# Nanobody substitutions against a bacterial DUF7668 domain-containing protein

Target, a bacterial DUF7668 domain-containing protein or one domain of it: MIESTVRHIYSLLQSQHYEAVEKLTNGIRLSADEIEEAITDYGCRLVPYPDSVELDIVEVTGSTPKEWSVVAPVFTVEEGLSDLSIELSLVDNGQEIYRSELDNIRVR

Starting nanobody (VHH): QLQLVESGGGLVQAGGSMRLSCAASGTIINYFIGWHRQAPGKQRELVAKIGRKFTRYDDSVKGRFTISRDNTKNTVYLQMNSLKVEDTAVYYCAARAFLDPDLEYWGQGTQVTVSS

The predicted pose of the binder on its target:
């Protein structure tokens, strides 16, 4: 599911398991080293998502299997809801955790 | 706004060595810098990339190529040893900002030709 997948990836980032994120997201766009350096450059410590999180979800028209583009917020000790966002591509695989790519980590 | 200029290419015999340079017009500390290459009739492929604390290499060049950076000169280098004919390509330097993927810059390329 979309939210389950996003929460899983986020929890790995929050716990600094960057190699696990790379493995889960196939490392095509961002490697573990790139993810770590981007977060370190921002200078923050991630905190767990609140119980309710607002995701920006757009379905790719005509995709088979279904695909979504997701922009997810990042929460930090320093800022609460931060200027940092995570961009993901998700593909429905019939599982709780969708096939995913981490496309970008950016400041909005 | 960031300009990248490659240099150091040319003709070299197989087994030889060559060093490429990528000079940037400004600070590169907050960029991932990569060397890519494109052989005739092939797609451009990543050869090596460097951040502040990491380097990564394509499997085809591991042990032969070394990427390095000098942040005081805003320059990235690719030391190429044990060159093979299949390393013949145009080599490009590219920079992508850590937190703004829209900030991506490419050089014009430098030809590397490895003769047998």
């Amino acid at each position: 599911m979309i939210e389950s997948t996003v929460r899983h990836i986020y929890s790995l980032l929050q716990s600094q398991h960057y190699e696990a994120v790379e493995k889960l997201t196939n490392g095509i766009r961002l490697s573990a080293d790139e993810i770590e350096e981007a977060i370190t450059d921002y200078g923050c410590r991630l905190v767990p998502y609140p119980d309710s999180v607002e995701l920006d979800i757009v379905e790719v028209t005509g995709s088979t299997p279904k695909e979504w583009s997701v922009v997810a917020p990042v929460f930090t000790v320093e800022e609460g809801l931060s200027d940092l966002s995570i961009e993901l591509s998700l593909v429905d695989n019939g599982q709780e955790i969708y096939r995913s790519e981490l496309d970008n980590i950016r400041v909005r | 706004q960031l300009q990248l200029v490659e240099s150091g290419g040319g003709l070299v015999q197989a087994g030889g060595s060559m060093r490429l340079s990528c000079a940037a017009s400004g600070t590169i500390i907050n960029y991932f810098i990569g060397w890519h290459r494109q052989a005739p009739g092939k797609q451009r492929e990543l050869v090596a990339k460097i951040g502040r604390k990491f380097t990564r290499y394509d499997d085809s060049v591991k042990g032969r190529f070394t990427i390095s950076r000098d942040n005081t000169k805003n320059t990235v280098y690719l030391q190429m040893n044990s060159l093979k004919v299949e390393d013949t390509a145009v080599y490009y330097c590219a920079a992508r900002a850590f937190l703004d993927p829209d900030l991506e810059y490419w050089g014009q390329g430098t030809q590397v030709t490895v003769s047998s």

The site has an acidic helical face, formed by target D33, E34, E37 and D41, with A38 and Y42 alongside. Nearby lie the target's N104 to V107 strand and a loop carrying R29 and L30. The binder's CDR1 and CDR2 meet the helix, while CDR3 reaches from helix to strand.

Numbering is sequential along each chain, and substituted positions always belong to the binder. All structures and binding effects are computed rather than measured, and may be mistaken.

## Round 1: R to Y at position 52, F to Y at position 98

The pair ranks lower than the starting design. Binder R52 normally forms a salt bridge with target D41, which binder F98 also touches. Tyrosine cannot supply that charge, a plausible cost, but the variant's pose is uncertain and neither substitution is isolated.

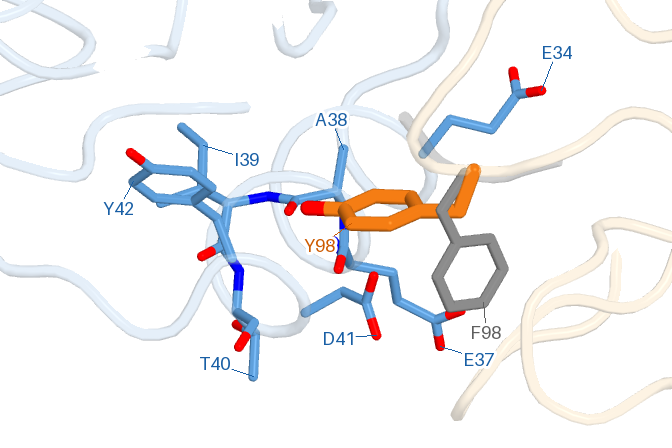
F to Y at position 98, overlaid on the earlier pose, with the old side chain gray, the new orange and target residues, including A38 and D41, blue. In every panel, a dashed line is a polar contact in that particular model; the discussion ignores those that don't recur across predictions.

## Round 2: F to R at position 54

Arginine underperforms in silico. Binder F54 lies against target D33, E34 and E37, and its replacement cannot be placed reliably. A positive charge looks suited to these acids, but a flat ring may cover their side-chain carbons better.

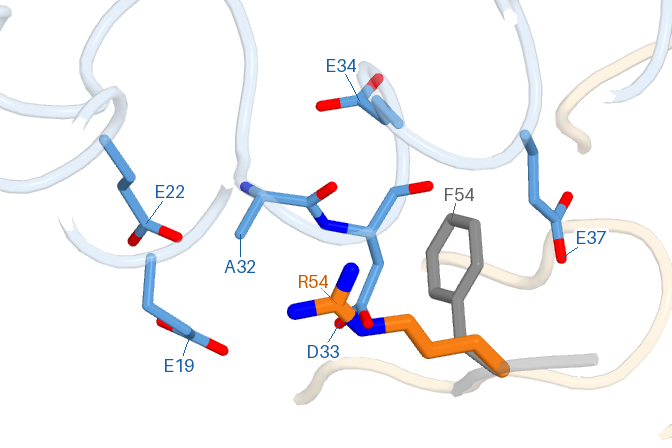
F to R at position 54, overlaid on the earlier pose near target D33, E34 and E37.

## Round 3: K to E at position 49, F to N at position 54

Together these are predicted to be damaging. Binder K49 pairs with target E34, so glutamate could turn attraction into repulsion, while asparagine removes the ring at 54. No dependable pose shows which matters more.

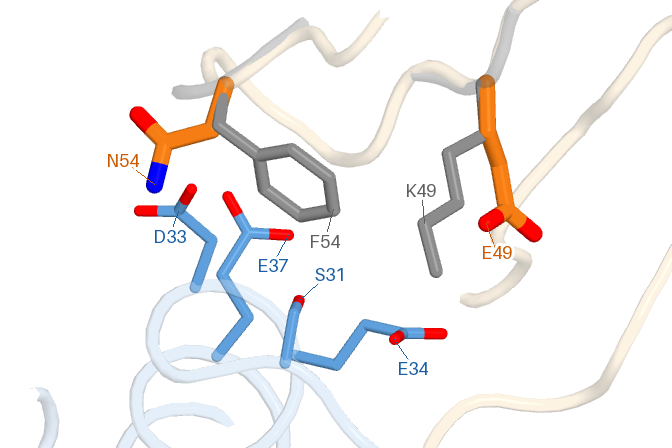
K to E at position 49 and F to N at position 54, overlaid on the earlier pose near target D33, E34 and E37.

## Round 4: N to K at position 30

Lysine ranks higher and is carried forward in the best design so far. Binder N30 only grazes target D41, whereas K30 rests against it and forms a salt bridge. The added reach and positive charge probably explain the gain.

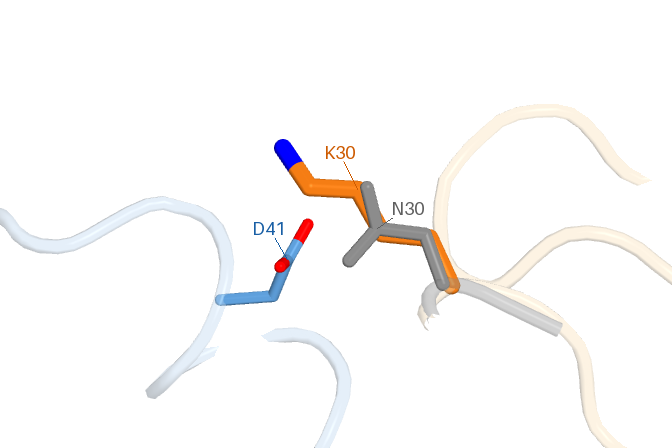
N to K at position 30, beside target D41.

## Round 5: G to R at position 51, F to I at position 54

This variant ranks far below the K30 design. Binder G51 sits at the edge of contact with target E37, so arginine may crowd the helix just as isoleucine removes the neighbouring aromatic surface. The new contacts are unresolved.

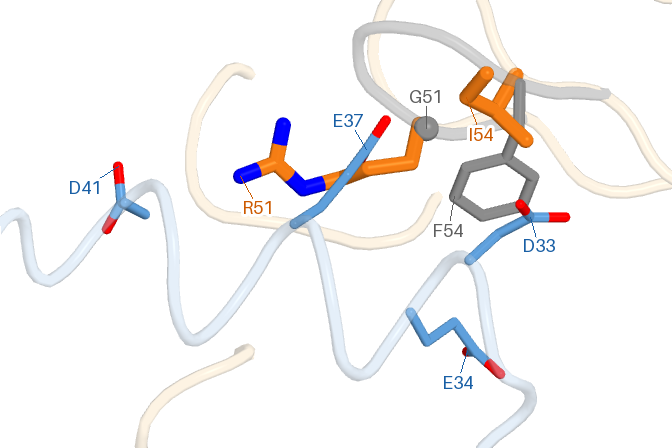
G to R at position 51 and F to I at position 54, overlaid on the earlier pose near target D33, E34 and E37.

## Round 6: L to W at position 99, D to E at position 100

The combination is predicted to be severely damaging. Binder L99 nestles among target A38, D41, Y42 and V107, and binder D100 forms a salt bridge with target R106. Both replacements are larger and might displace CDR3, though the model gives no trustworthy arrangement.

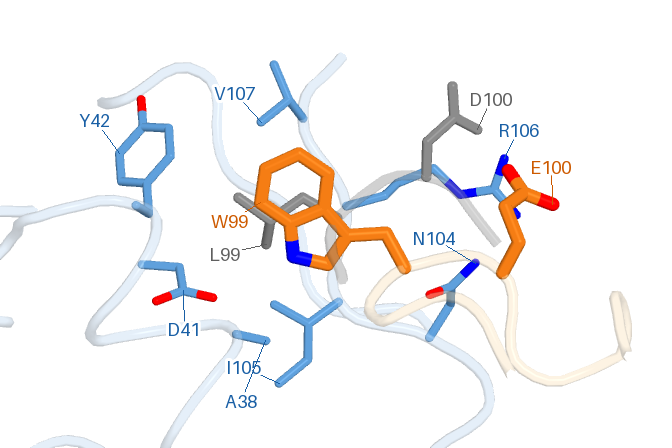
L to W at position 99 and D to E at position 100, near target Y42, R106 and V107.

## Round 7: L to W at position 99

Tryptophan alone also ranks far lower, so it suffices for a large loss. Leucine combines nonpolar packing with a backbone hydrogen bond to target V107. The variant's pose is uncertain, but an indole ring is plausibly too bulky for that space.

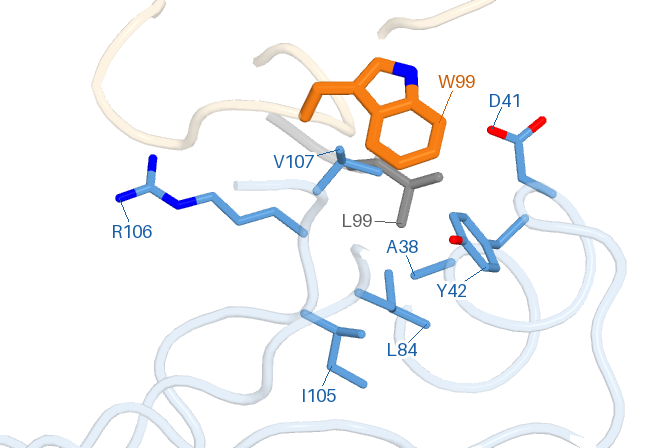
L to W at position 99, among target A38, D41, Y42 and V107.

## Round 8: K to R at position 49, F to Y at position 98

These conservative substitutions underperform badly in silico. Binder K49 pairs with target E34, and binder F98 leans on target D41. A broader charged group or an added hydroxyl may fit poorly, but the effects cannot be separated and the new geometry is unreliable.

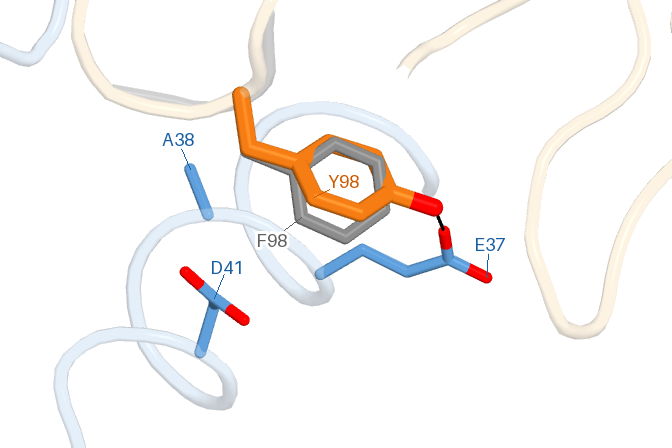
F to Y at position 98, near target E37, A38 and D41.

## Round 9: F to Y at position 32

Tyrosine is predicted to be strongly damaging. Binder F32 sits against target E34 and E37, where there may be no room for a hydroxyl. That remains an inference, since the variant has no well-defined pose.

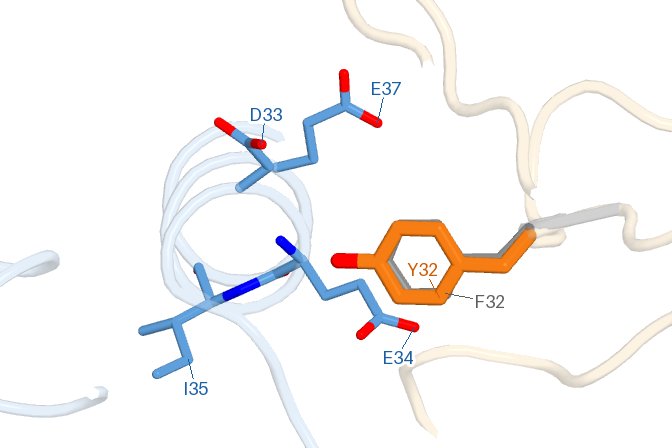
F to Y at position 32, overlaid on the earlier pose near target E34 and E37.

## Round 10: F to N at position 54

Asparagine ranks far below the best design so far. Its contacts cannot be read with confidence, but a small polar amide is unlikely to replace the ring's broad contact with target D33, E34 and E37.

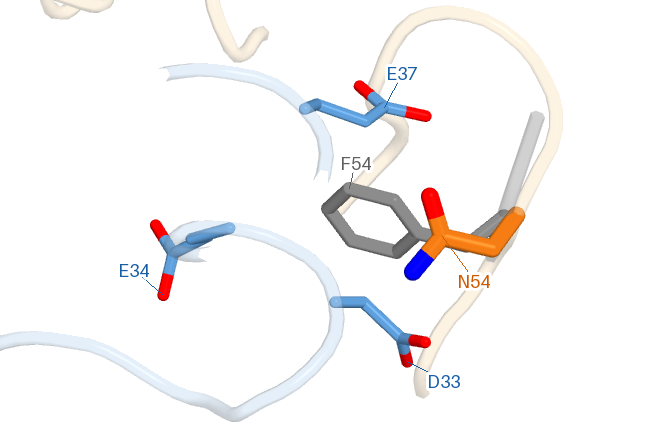
F to N at position 54, overlaid on the earlier pose near target D33, E34 and E37.

## Round 11: P to L at position 101

Leucine outperforms proline in silico by a wide margin and joins K30 in the best design so far. Binder P101 touches target N104 and R106. L101 instead reaches target R29 and L30 and makes a backbone hydrogen bond to N104. Leucine offers a longer nonpolar side chain and the backbone NH that proline lacks, and both may help.

Its neighbours adjust too. Binder D100 gains a hydrogen bond to target N104 and packing against R106, while binder D102 gains a salt bridge to target R29. Binder R56 loses contact with target S31, and binder L99 loses its backbone bond to target V107.

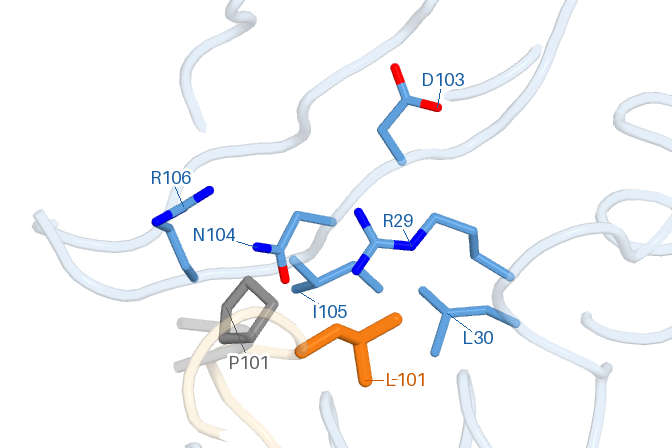
P to L at position 101, near target R29, L30, N104 and R106.

## Round 12: G to M at position 51

Methionine ranks far lower than the new best design. It contacts target D33, E34 and E37, where glycine hardly touches the helix. However, binder K49 and F54 lose their packing against target E34, F54 picks up target E36, and binder K30 loses packing against target D41. The added bulk seems to disturb more useful contacts.

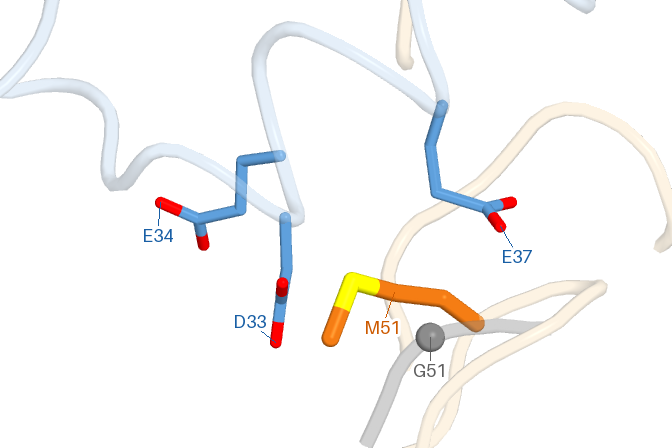
G to M at position 51, against target D33, E34 and E37.

## Round 13: L to E at position 101

Glutamate is predicted to be highly damaging. It could in principle pair with target R29, but no credible pose emerges. The result suggests that target L30 and the carbon stem of R29 favor a nonpolar partner.

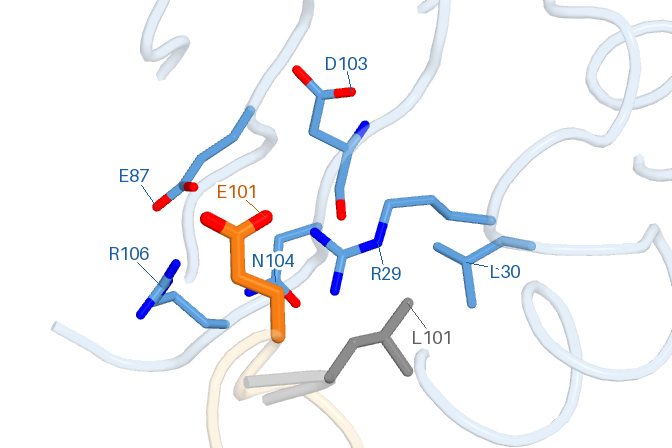
L to E at position 101, overlaid on the earlier pose near target R29, L30 and N104.

## Round 14: G to E at position 51, F to I at position 98

The pair underperforms heavily in silico. Binder E51 puts a negative charge beside target D33 and E34. Binder K49 and F54 again lose packing against E34, and binder K53 loses its backbone bond to target E37, despite a new salt bridge to E36. Binder I98 keeps contact with target D41 and adds E37 and A38. Crowding and repulsion at 51 look the likelier cause, though this round does not isolate them.

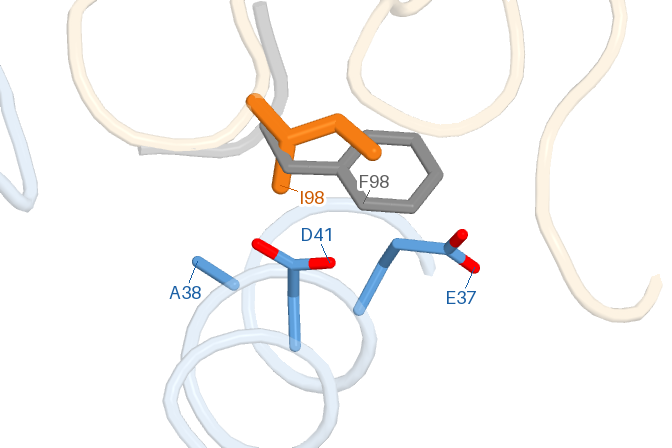
F to I at position 98, against target E37, A38 and D41.

## Round 15: F to L at position 98, D to G at position 100

This variant ranks much lower. Glycine removes the side chain that engages target N104 and R106 and may loosen CDR3, while leucine changes the shape facing target D41. The pose is too uncertain to apportion the loss.

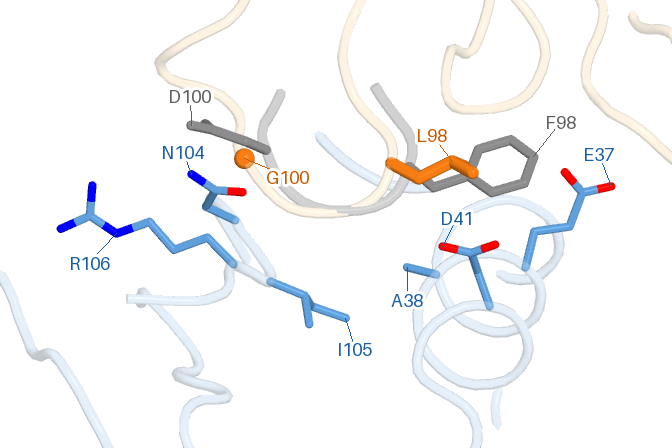
F to L at position 98 and D to G at position 100, near target D41, N104 and R106.

## Round 16: F to R at position 54

With K30 and L101 present, arginine is predicted to be very damaging. Its placement is again unclear, and charge apparently cannot make up for the ring's fit against the target helix.

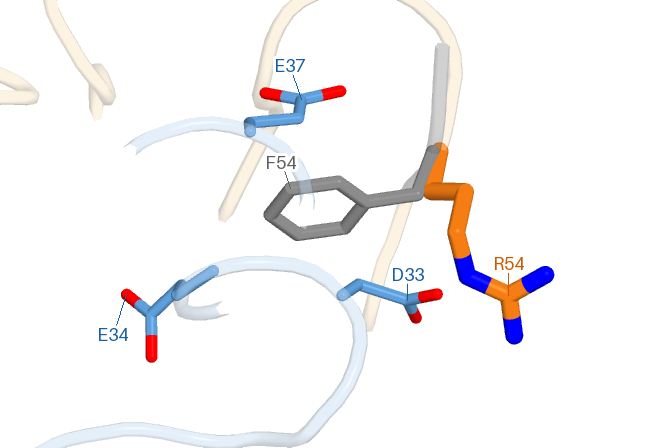
F to R at position 54, overlaid on the earlier pose near target D33, E34 and E37.

## Round 17: F to V at position 54

Valine also ranks far lower. It is nonpolar but short and branched, and probably cannot span target D33, E34 and E37 as phenylalanine does. There is no reliable pose to confirm this.

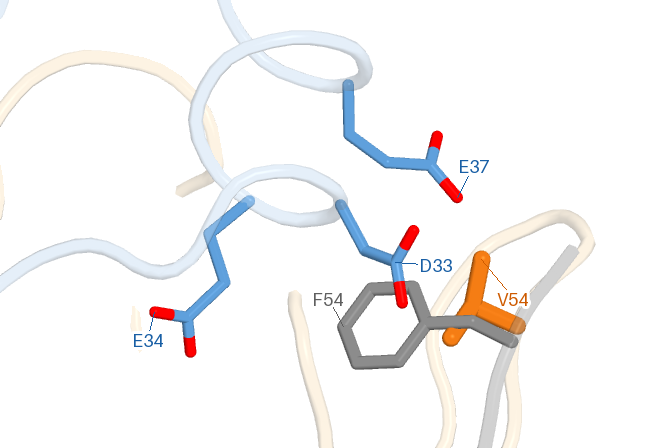
F to V at position 54, near target D33, E34 and E37.

## Round 18: D to N at position 100

Asparagine is predicted to be tolerated, ranking about level, and the best design so far stays unchanged. Binder N100 gives up the salt bridge to target R106 but still lies against it and hydrogen-bonds to N104. Shape and hydrogen bonding appear to matter more here than charge.

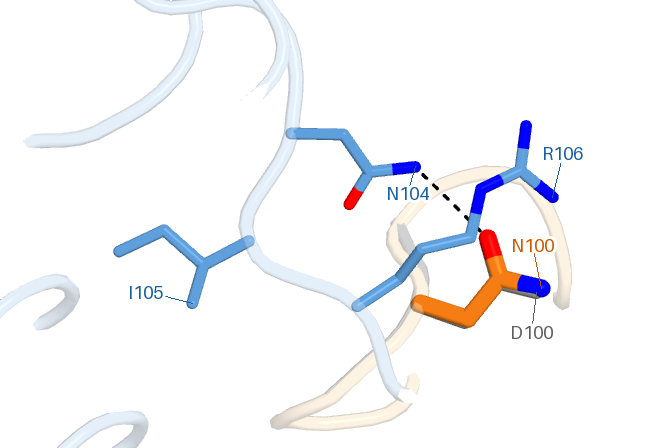
D to N at position 100, beside target N104 and R106.

## Round 19: F to I at position 98, D to N at position 100

The pair is predicted to be advantageous, and both substitutions are kept. Binder I98 touches target A38 as well as the D41 that phenylalanine contacts, while N100 behaves as in round 18. Since N100 alone is neutral, isoleucine probably supplies the gain, perhaps by fitting against the small alanine, though it may depend on N100.

Binder L99 regains its backbone bond to target V107, and binder R52 gains packing against target D41 as binder K30 loses it. Binder D102 loses its salt bridge to target R106 and sits near the like charge of target E87.

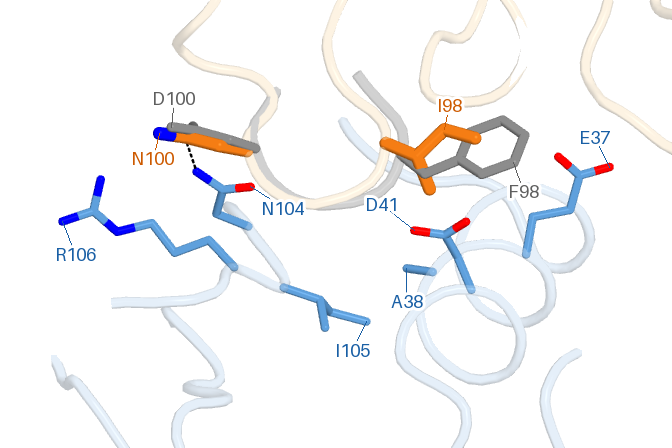
F to I at position 98 and D to N at position 100, near target A38, D41, N104 and R106.

## The design with K30, I98, N100 and L101

The round 19 design is the best overall, ranking far above the start with a confidently predicted interface.

Its sequence: QLQLVESGGGLVQAGGSMRLSCAASGTIIKYFIGWHRQAPGKQRELVAKIGRKFTRYDDSVKGRFTISRDNTKNTVYLQMNSLKVEDTAVYYCAARAILNLDLEYWGQGTQVTVSS

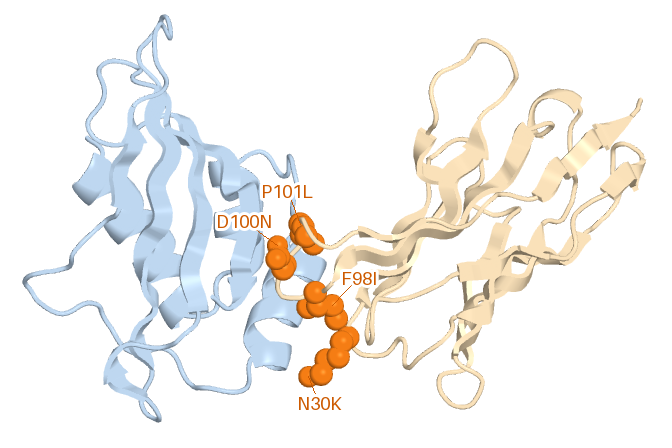
The final complex, with the target pale blue, the binder pale orange and side chains that differ from the start as orange spheres.

## What the predictions favor

Along the acidic helix, the predictions favor positive side chains in specific places: binder K30 and R52 toward target D41, and binder K49 toward target E34. Positions 49 and 52 change only in pairs, so their individual importance is less certain. The same helix favors phenylalanine at binder positions 32 and 54, and glycine at 51.

In CDR3, the favored residues are mostly aliphatic: I98 against target A38 and D41, L99 among target A38, Y42 and V107, and L101 against target R29 and L30. Position 100 suits a short hydrogen-bonding side chain, N or D, facing target N104.

The changes to avoid, by these predictions, are tyrosine at 32, bulk at 51, loss of the ring at 54 even for a complementary charge, tryptophan at 99 and glutamate at 101.